The target was a type III secretion protein from Shewanella.

Target sequence: MSHQVSTMNVPPETSITDRVNGGMMSQELKAFNRLVWQPVSSMHPSWWQTLSLKGWQEKYQANTELARRIETLVVRRYGLADRVLPTHLDVQQQAVLGMRFKIEAIVTVLGLFYLNAPEYLSLRIYRDVLAYVLTPAQIQQAWTIWPQRPTREMRLQSSAISPDKLLERAQAVGVTLIAKQWQEDPLWLALALMLPSARVELSDLQVYQPTGEVDIPRWLSRLERLL

Starting minibinder sequence: GKEERRKALEEWKKEVKEAFEGFEESIREKLEALINRLKAGINPKRIRKKIKDLKDWYKDYTQMVKDVLKEIEDAIRAL

Structure prediction before any mutation:
């Protein structure tokens, strides 16, 4: 079967079946390696200041060798490449990797489910704020699946969150939930750099204390598909 | 010529040193904030870990700056 694979010699009139599974695994493995070895290329701009790298930001774009040095520095900072490169990703890792295209939306909706207050999805004053990170279709989809949400014990807070704080709070809760499940996992750490740094720093607050088990990887996969 | 390239390398060296000074001030501010939280009794085990991580970050960043400055100085000497 000539369908591995990733080289230029494949692309000419590559056999259609060459890439059924091997090519998809190769593309996903390439995306994983890019996130782990080149995290700065995908990171949210707020991290330049949070990592105290602001003085390098403009030169990163203009100087390939400097860019490589900065990437190495961040890789070491978070231990992203402390282990041998994987030969495959399991199903849950593939699903989590897939969320990279919608990371902010997924984290927001997960947090909204755990805040457990339907008014944040139903009232216009809140939906207007959510529109900064969620499309109208995504807001409608979150509302459609609201009855099936994973949370259940209690609202985290007895008083309503003001609209101007909703995104900050929902994203911090969502990050907290994921981080508790995937602490120090290189894939999660690489994805977290794609979020505004303030949301990740706020997740260190002990504001939410979940009381039950929740299948976070399954819910991340579901939200990646539905949002 | 050589003189124009020397001037460009010297300007780049100055910019690297200025970026490092900004980094040091930023680290000092972050360290002071962590120390204040530790004095307040806030999550002392977690805060001590953050302090260690910040020190490791400073070490690695400083090494990168040293390497960049050495490359600039070597390029100047080669002119």
């Amino acid at each position: 079967m000539s369908h591995q694979v990733s080289t230029m010699n494949v692309p000419p009139e590559t056999s259609i079946t060459d890439r059924v599974n091997g090519g998809m695994m190769s593309q996903e493995l390439k995306a994983f390696n890019r996130l782990v070895w080149q995290p700065v290329s995908s990171m949210h701009p707020s991290w330049w200041q949070t990592l105290s790298l602001k003085g390098w930001q403009e030169k990163y774009q203009a100087n390939t060798e400097l860019a490589r040095r900065i990437e190495t520095l961040v890789v070491r900072r978070y231990g992203l490449a402390d282990r041998v490169l994987p030969t495959h990703l399991d199903v849950q890792q593939q699903a989590v990797l897939g969320m990279r295209f919608k990371i902010e939306a997924i984290v927001t909706v997960l947090g909204l489910f755990y805040l457990n207050a339907p008014e944040y999805l139903s009232l216009r004053i809140y939906r207007d704020v959510l529109a900064y990170v969620l499309t109208p279709a995504q807001i409608q989809q979150a509302w459609t699946i609201w009855p099936q949400r994973p949370t259940r014990e209690m609202r985290l807070q007895s008083s309503a969150i003001s609209p101007d704080k909703l995104l900050e709070r929902a994203q911090a809760v969502g990050v907290t939930l994921i981080a508790k499940q995937w602490q120090e996992d290189p894939l999660w750490l690489a994805l977290a750099l794609m979020l505004p740094s303030a949301r990740v720093e706020l997740s260190d607050l002990q504001v939410y204390q979940p009381t039950g088990e929740v299948d976070i990887p399954r819910w991340l996969s579901r939200l990646e598909r539905l949002l | 010529g050589k003189e124009e390239r020397r001037k460009a390398l010297e300007e780049w060296k100055k910019e690297v040193k200025e970026a490092f000074e900004g980094f040091e001030e930023s680290i000092r501010e972050k360290l002071e904030a962590l120390i204040n939280r530790l004095k307040a009794g806030i999550n002392p085990k977690r805060i001590r870990k953050k302090i260690k991580d910040l020190k490791d970050w400073y070490k690695d960043y400083t090494q990168m700056v040293k390497d960049v400055l050495k490359e600039i100085e070597d390029a100047i000497r080669a002119l």

Everything said here about binding, structures and outcomes alike, comes from computational prediction rather than measurement.

## Variant 1: Trp57→Glu + Met64→Ile

The first variant combined Trp57→Glu + Met64→Ile in the binder's second helix, and the predicted effect was strongly negative. Consider what those residues had been doing. Trp57 lay against the target's Leu51, Leu53, Leu73 and Arg77 and made a hydrogen bond to the backbone of Leu51, while Met64 rested on the target's Trp56, Arg69 and Leu73.

With both replaced, the binder could not be placed reliably on the target. A charged glutamate was probably a poor substitute for a broad ring among leucines, although the branched isoleucine may have contributed too. The starting sequence remained the working design.

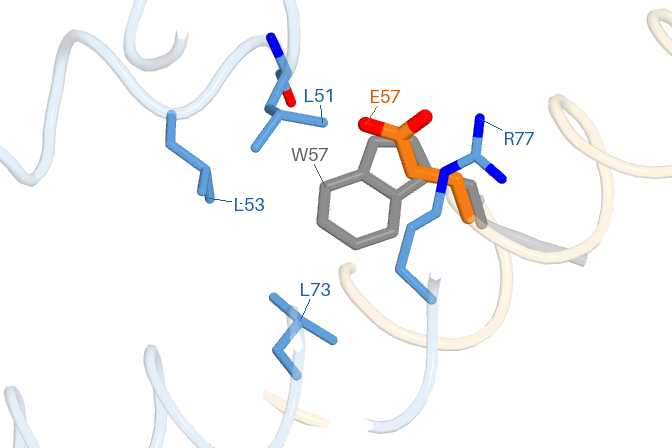
Trp57→Glu laid onto the earlier design's pose, with the old side chain in gray, the new one in orange, and target residues Leu51, Leu53, Leu73 and Arg77 in blue. Each close-up shows one of several predicted models, with close polar atoms joined by dashes; a bond that most other predictions lack is treated as absent in the text.

## Variant 2: Phe20→Tyr

Phe20→Tyr, in the binder's first helix, had a positive predicted effect. Neither ring made a steady contact with the target, so the contacts offered no direct explanation. Elsewhere, binder Val65 gained a contact with target Trp56, and the added hydroxyl may have subtly altered how the helices sat. Tyr20 became part of the working design.

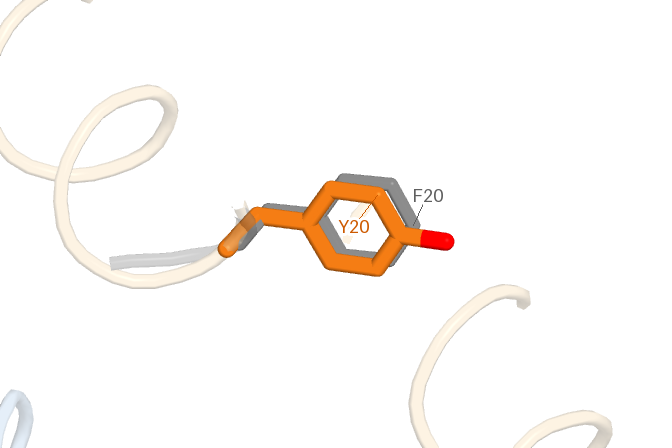
Phe20→Tyr, with no target residue near enough to be drawn.

## Variant 3: Trp57→Lys + Met64→Tyr

For Trp57→Lys + Met64→Tyr, the predicted effect was negative. In the working design, Trp57 touched the target's Leu51, Leu73 and Arg77, whereas the lysine found no lasting partner. The binder adopted a different pose, in which Tyr64 took over those same target residues and hydrogen-bonded to the Leu51 backbone, giving up the methionine's contacts with target Trp56 and Arg69.

Notice that a ring ended up on the patch the tryptophan had vacated. That suggested a preference for an aromatic side chain there, met in this case at a cost elsewhere. Neither mutation was kept.

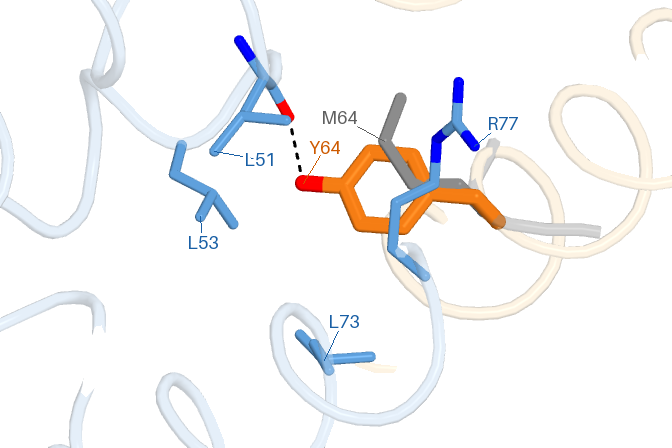
Met64→Tyr, with the old binder laid onto the new pose beside target residues Leu51, Leu53, Leu73 and Arg77.

## Variant 4: Lys30→Val + Val65→Leu

Lys30→Val + Val65→Leu put a mutation in each binder helix, with a strongly negative predicted effect. Lys30 had donated a hydrogen bond to the backbone of target Thr50, and Val65 had leaned on target Trp56. The variant gave no trustworthy pose to compare with this. A valine side chain cannot make that hydrogen bond, and the larger leucine may have crowded the tryptophan, but the two explanations could not be separated. The working design stayed as it was.

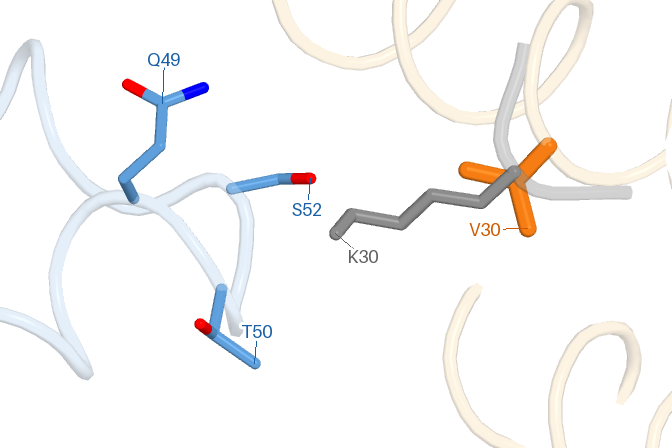
Lys30→Val beside target residues Gln49, Thr50 and Ser52.

## Variant 5: Trp57→Val + Asp67→Ser

Next came Trp57→Val + Asp67→Ser in the second helix, and the predicted effect was again strongly negative. Asp67 had only grazed target Arg69, while Trp57 had covered the target's Leu51, Leu73 and Arg77. Afterward, no dependable binding arrangement emerged.

The missing tryptophan was the likelier cause, since valine, although hydrophobic, is far too small to span the same surface. Because Asp67 changed alongside it, that remained an inference. Both mutations were dropped.

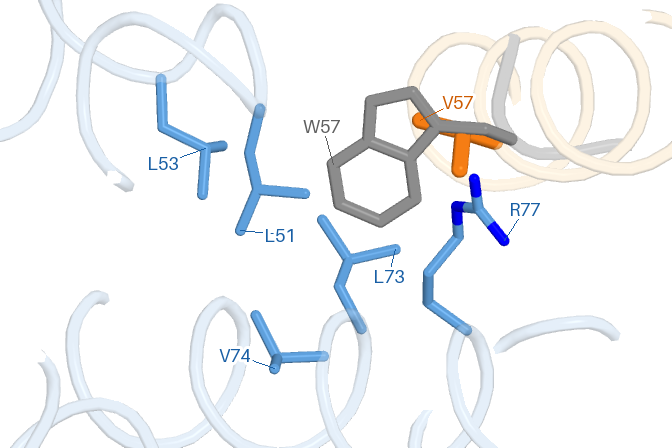
Trp57→Val laid onto the earlier design's pose, with target residues Leu51, Leu53, Leu73, Val74 and Arg77.

## Variant 6: Phe23→Tyr

The predicted effect of Phe23→Tyr, in the first helix, was strongly negative. Both rings sat against target Ser52, and the variant even gained a backbone hydrogen bond between binder Asp53 and target Arg77, so the contacts did not explain the drop. Perhaps the hydroxyl lacked room or a polar partner. The very substitution that had helped at binder position 20 was costly one helical turn away, and Phe23 stayed.

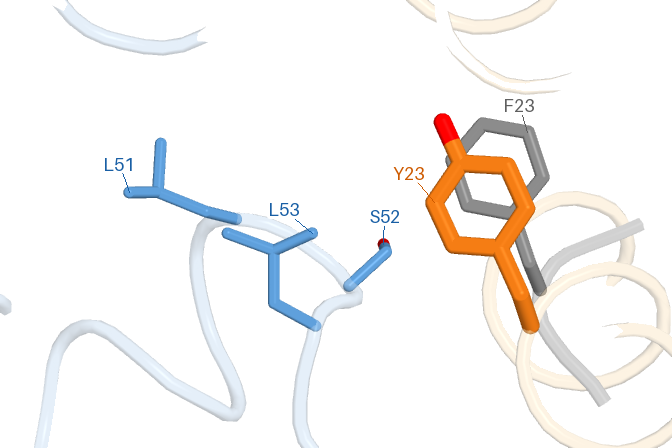
Phe23→Tyr next to target residues Leu51, Ser52 and Leu53.

## Variant 7: Leu54→Glu

Leu54→Glu, in the second helix, produced a strongly positive predicted effect. The leucine had made no consistent contact with the target, but the glutamate formed a salt bridge with target Arg77.

Here a lone mutation could take the credit, and the chemistry offered a likely reason. Arginine has a hydrocarbon stalk and a positively charged tip, so it can lie against a ring such as binder Trp57 while also pairing with a carboxylate. Glu54 apparently supplied that charge partner, and it joined Tyr20 in the working design.

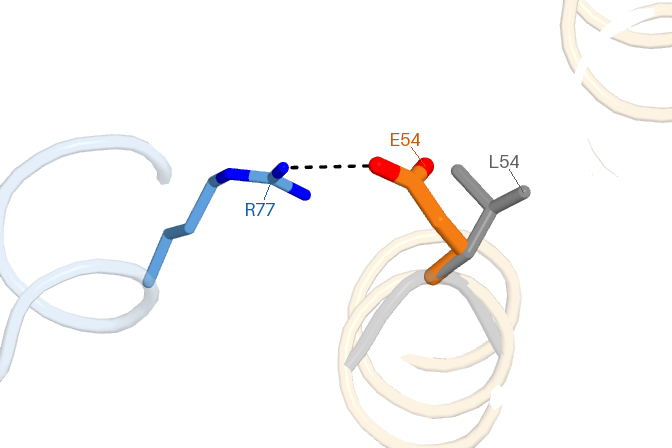
Leu54→Glu and the target's Arg77.

## Variant 8: Arg46→His

With Arg46→His, in the second helix, the predicted effect was neutral. The arginine had hydrogen-bonded to the backbone of target Asp204 and rested against both that residue and target Gln206. The shorter histidine only brushed Asp204. Since losing those contacts made little difference, this edge of the interface probably contributed little. Arg46 was retained.

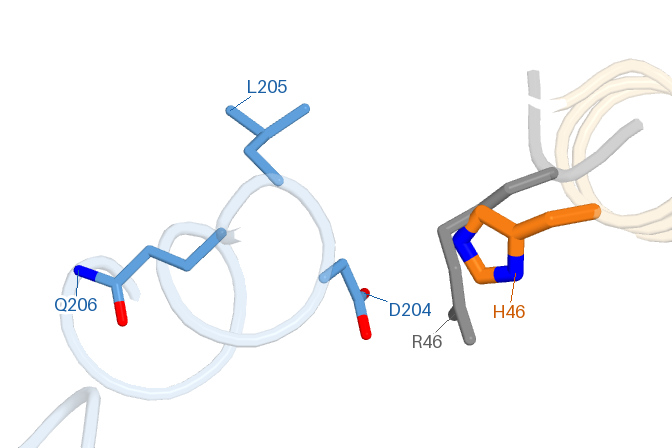
Arg46→His near target residues Asp204, Leu205 and Gln206.

## Variant 9: Asp60→Asn

Asp60→Asn removed a negative charge from the second helix and had essentially no predicted effect. Both side chains made only glancing contact with target Leu73 and Arg76. Elsewhere, the binder's Trp12, Met64 and Val65 lost touch with the target's Leu66, Ile70 and Trp56, respectively. Neither the charge nor those contacts seemed decisive here, and the working design was unchanged.

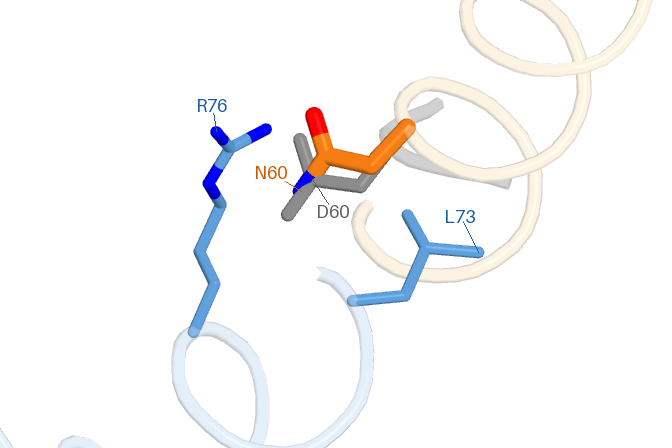
Asp60→Asn facing target residues Leu73 and Arg76.

## Variant 10: Phe23→Val + Tyr61→Arg

When Phe23→Val + Tyr61→Arg replaced a ring in each helix, the predicted effect was strongly negative. Val23 still touched target Ser52. Arg61 kept the tyrosine's hydrogen bond to the Ser52 backbone and its contacts with target Leu53 and Leu73, but lost both the packing and the hydrogen bond with target Trp56. Binder Met64 also came away from target Ile70.

A charge among leucines may have been costly, and so may the loss of bulk at position 23. The pair could not tell us which mattered more, and neither went forward.

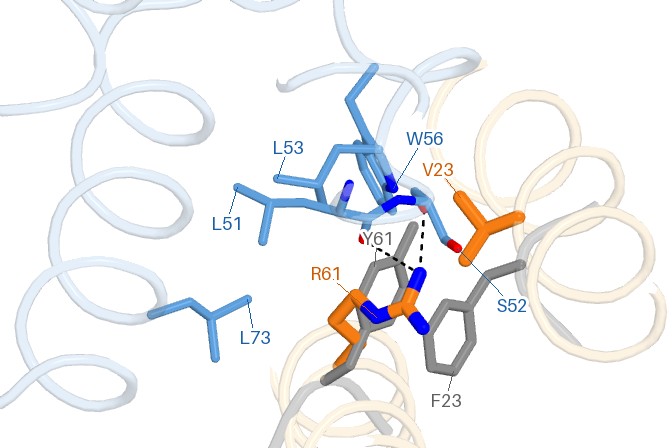
Phe23→Val + Tyr61→Arg among target residues Leu51, Ser52, Leu53, Trp56 and Leu73.

## Variant 11: Ile35→Glu

Ile35→Glu, in the first helix, was neutral in its predicted effect. Neither residue engaged the target in any steady way. Compare binder position 54, where a new glutamate found an arginine: adding negative charge without a partner apparently did little. The working design kept Ile35.

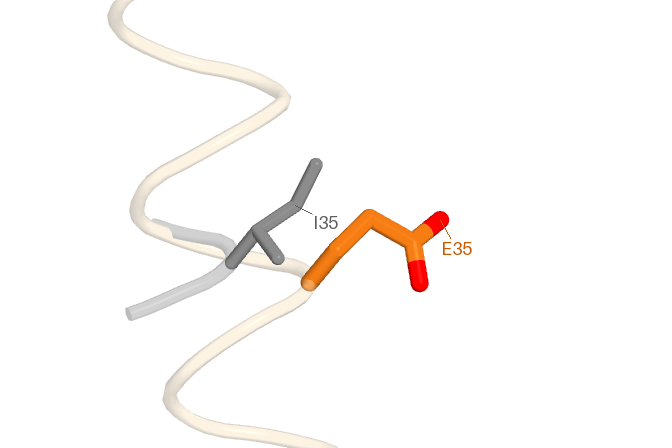
Ile35→Glu, with no target residue close enough to appear.

## Variant 12: Glu71→Tyr

Toward the end of the second helix, Glu71→Tyr had no appreciable predicted effect. The glutamate had formed a salt bridge with target Arg69, but had also sat near the like charge of target Glu65. The tyrosine merely skimmed target Asn63, so an attraction and a repulsion vanished together and may have cancelled.

Meanwhile, binder Trp12 lost contact with target Trp56 and Leu66, and binder Lys30 gave up its hydrogen bond to the target's Thr50 backbone and approached the positively charged target Arg77. The mutation was not adopted.

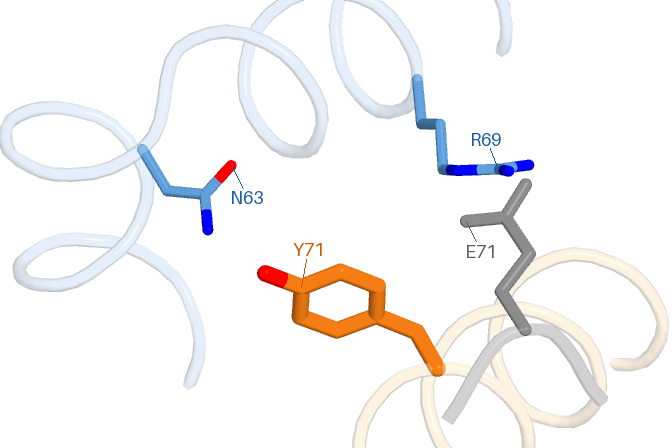
Glu71→Tyr with target residues Asn63 and Arg69.

## Variant 13: Asp60→Phe

The predicted effect of Asp60→Phe was also neutral. Where the aspartate had scarcely reached target Leu73 and Arg76, the phenylalanine settled against Arg76. Aromatic rings can pair well with arginine, yet aspartate, asparagine and phenylalanine all fared alike here, which suggested a tolerant position. Asp60 remained.

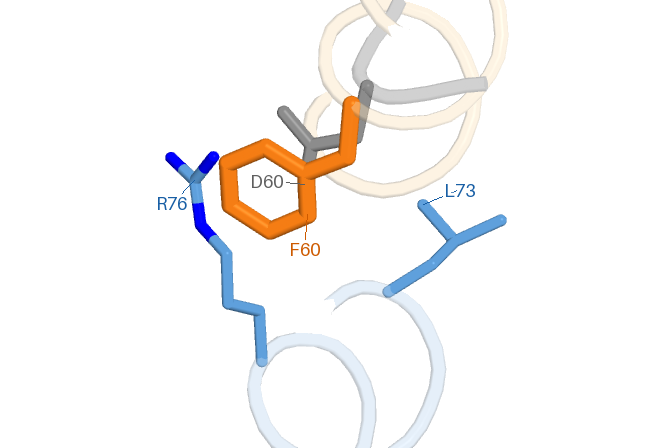
Asp60→Phe alongside target residues Leu73 and Arg76.

## Variant 14: Glu11→Lys + Tyr61→Phe

Together, Glu11→Lys + Tyr61→Phe gave a positive predicted effect. Position 11, in the first helix, had no stable target contact with either charge. Phe61 preserved the ring's contacts with target Leu53, Trp56 and Leu73 while shedding the tyrosine's hydrogen bonds to the target's Ser52 backbone and Trp56.

The surroundings adjusted as well. Binder Ala19 gained a backbone hydrogen bond to target Trp56 and a contact with target Lys59. Binder Trp12 traded target Trp56 for Asn63, and binder Met64 left target Trp56 and Ile70.

The hydroxyl therefore appeared dispensable, although the gain could have come from either mutation or from both. Both entered the working design.

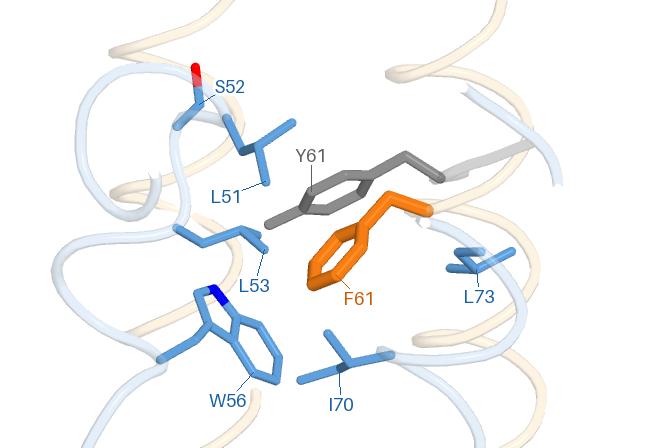
Tyr61→Phe amid target residues Leu51, Ser52, Leu53, Trp56, Ile70 and Leu73.

## Variant 15: Phe61→Ile

Phe61→Ile followed, with a neutral predicted effect. The smaller side chain held on to target Leu73 but no longer reached Leu53 or Trp56, and binder Val16 and Val65 also lost that tryptophan. In exchange, binder Met64 regained target Trp56 and Ile70, and binder Asp60 met target Leu73.

The neighbors seemed to compensate, so a nonpolar side chain may have mattered more here than a ring as such. Phe61 stayed in the working design.

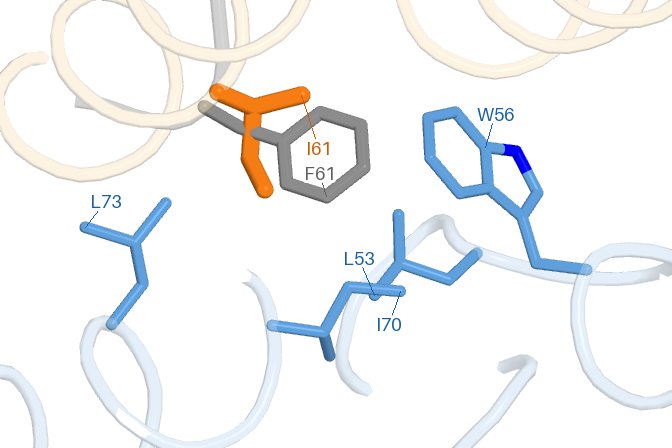
Phe61→Ile with target residues Leu53, Trp56, Ile70 and Leu73.

## Variant 16: Asp67→Trp

For Asp67→Trp, in the second helix, the predicted effect was negligible. The tryptophan lay against target Arg69, which the aspartate had hardly reached. As at binder position 60, setting a ring on an arginine added contact without an evident benefit, and the mutation was left out.

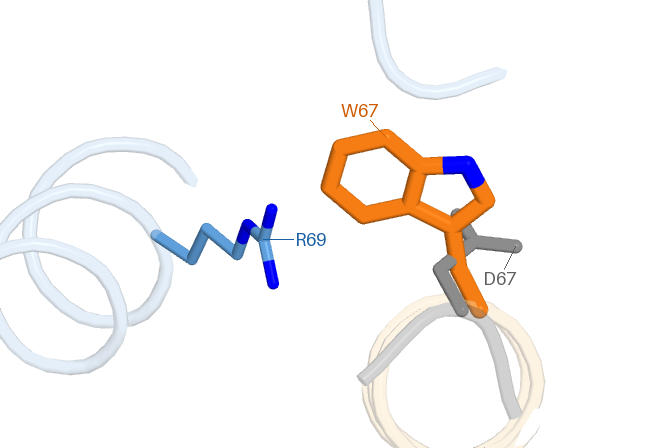
Asp67→Trp beside the target's Arg69.

## The resulting design

The best design overall carried Glu11→Lys + Phe20→Tyr + Leu54→Glu + Tyr61→Phe. Relative to the start, their combined predicted effect was strongly positive, and the interface was modelled with confidence.

Final sequence: GKEERRKALEKWKKEVKEAYEGFEESIREKLEALINRLKAGINPKRIRKKIKDEKDWYKDFTQMVKDVLKEIEDAIRAL

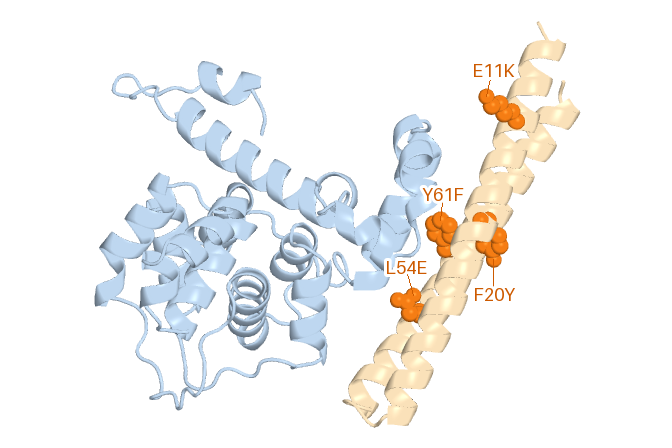
The whole final complex, with the target in pale blue, the binder in pale orange, and the side chains that differ from the start as orange spheres.

So what did this target want from a binder? The predictions favored a hydrophobic center, with binder Trp57 across the target's Leu51, Leu53, Leu73, Val74 and Arg77, and a nonpolar residue, phenylalanine or isoleucine, at binder position 61. In the final model, binder Met64 extended that surface to target Leu66 and Arg69, while binder Val16, Ala19 and Val65 gathered around target Trp56.

Beside this center, the clearest preferences were glutamate at binder position 54, paired with target Arg77, and phenylalanine at binder position 23, against target Ser52 and Leu53. Binder Tyr20 was favored without steady target contact. The binder's Ser26 and Lys30 supplied hydrogen bonds around target Ser52, though their individual worth was not isolated.

Mutations at binder positions 35, 46, 60, 67 and 71 made little difference. What the predictions argued against was a hydroxyl on the binder's Phe23 and, with the caution owed to paired mutations, putting a charge at position 61, changing Lys30 and Val65 together, or giving up Trp57.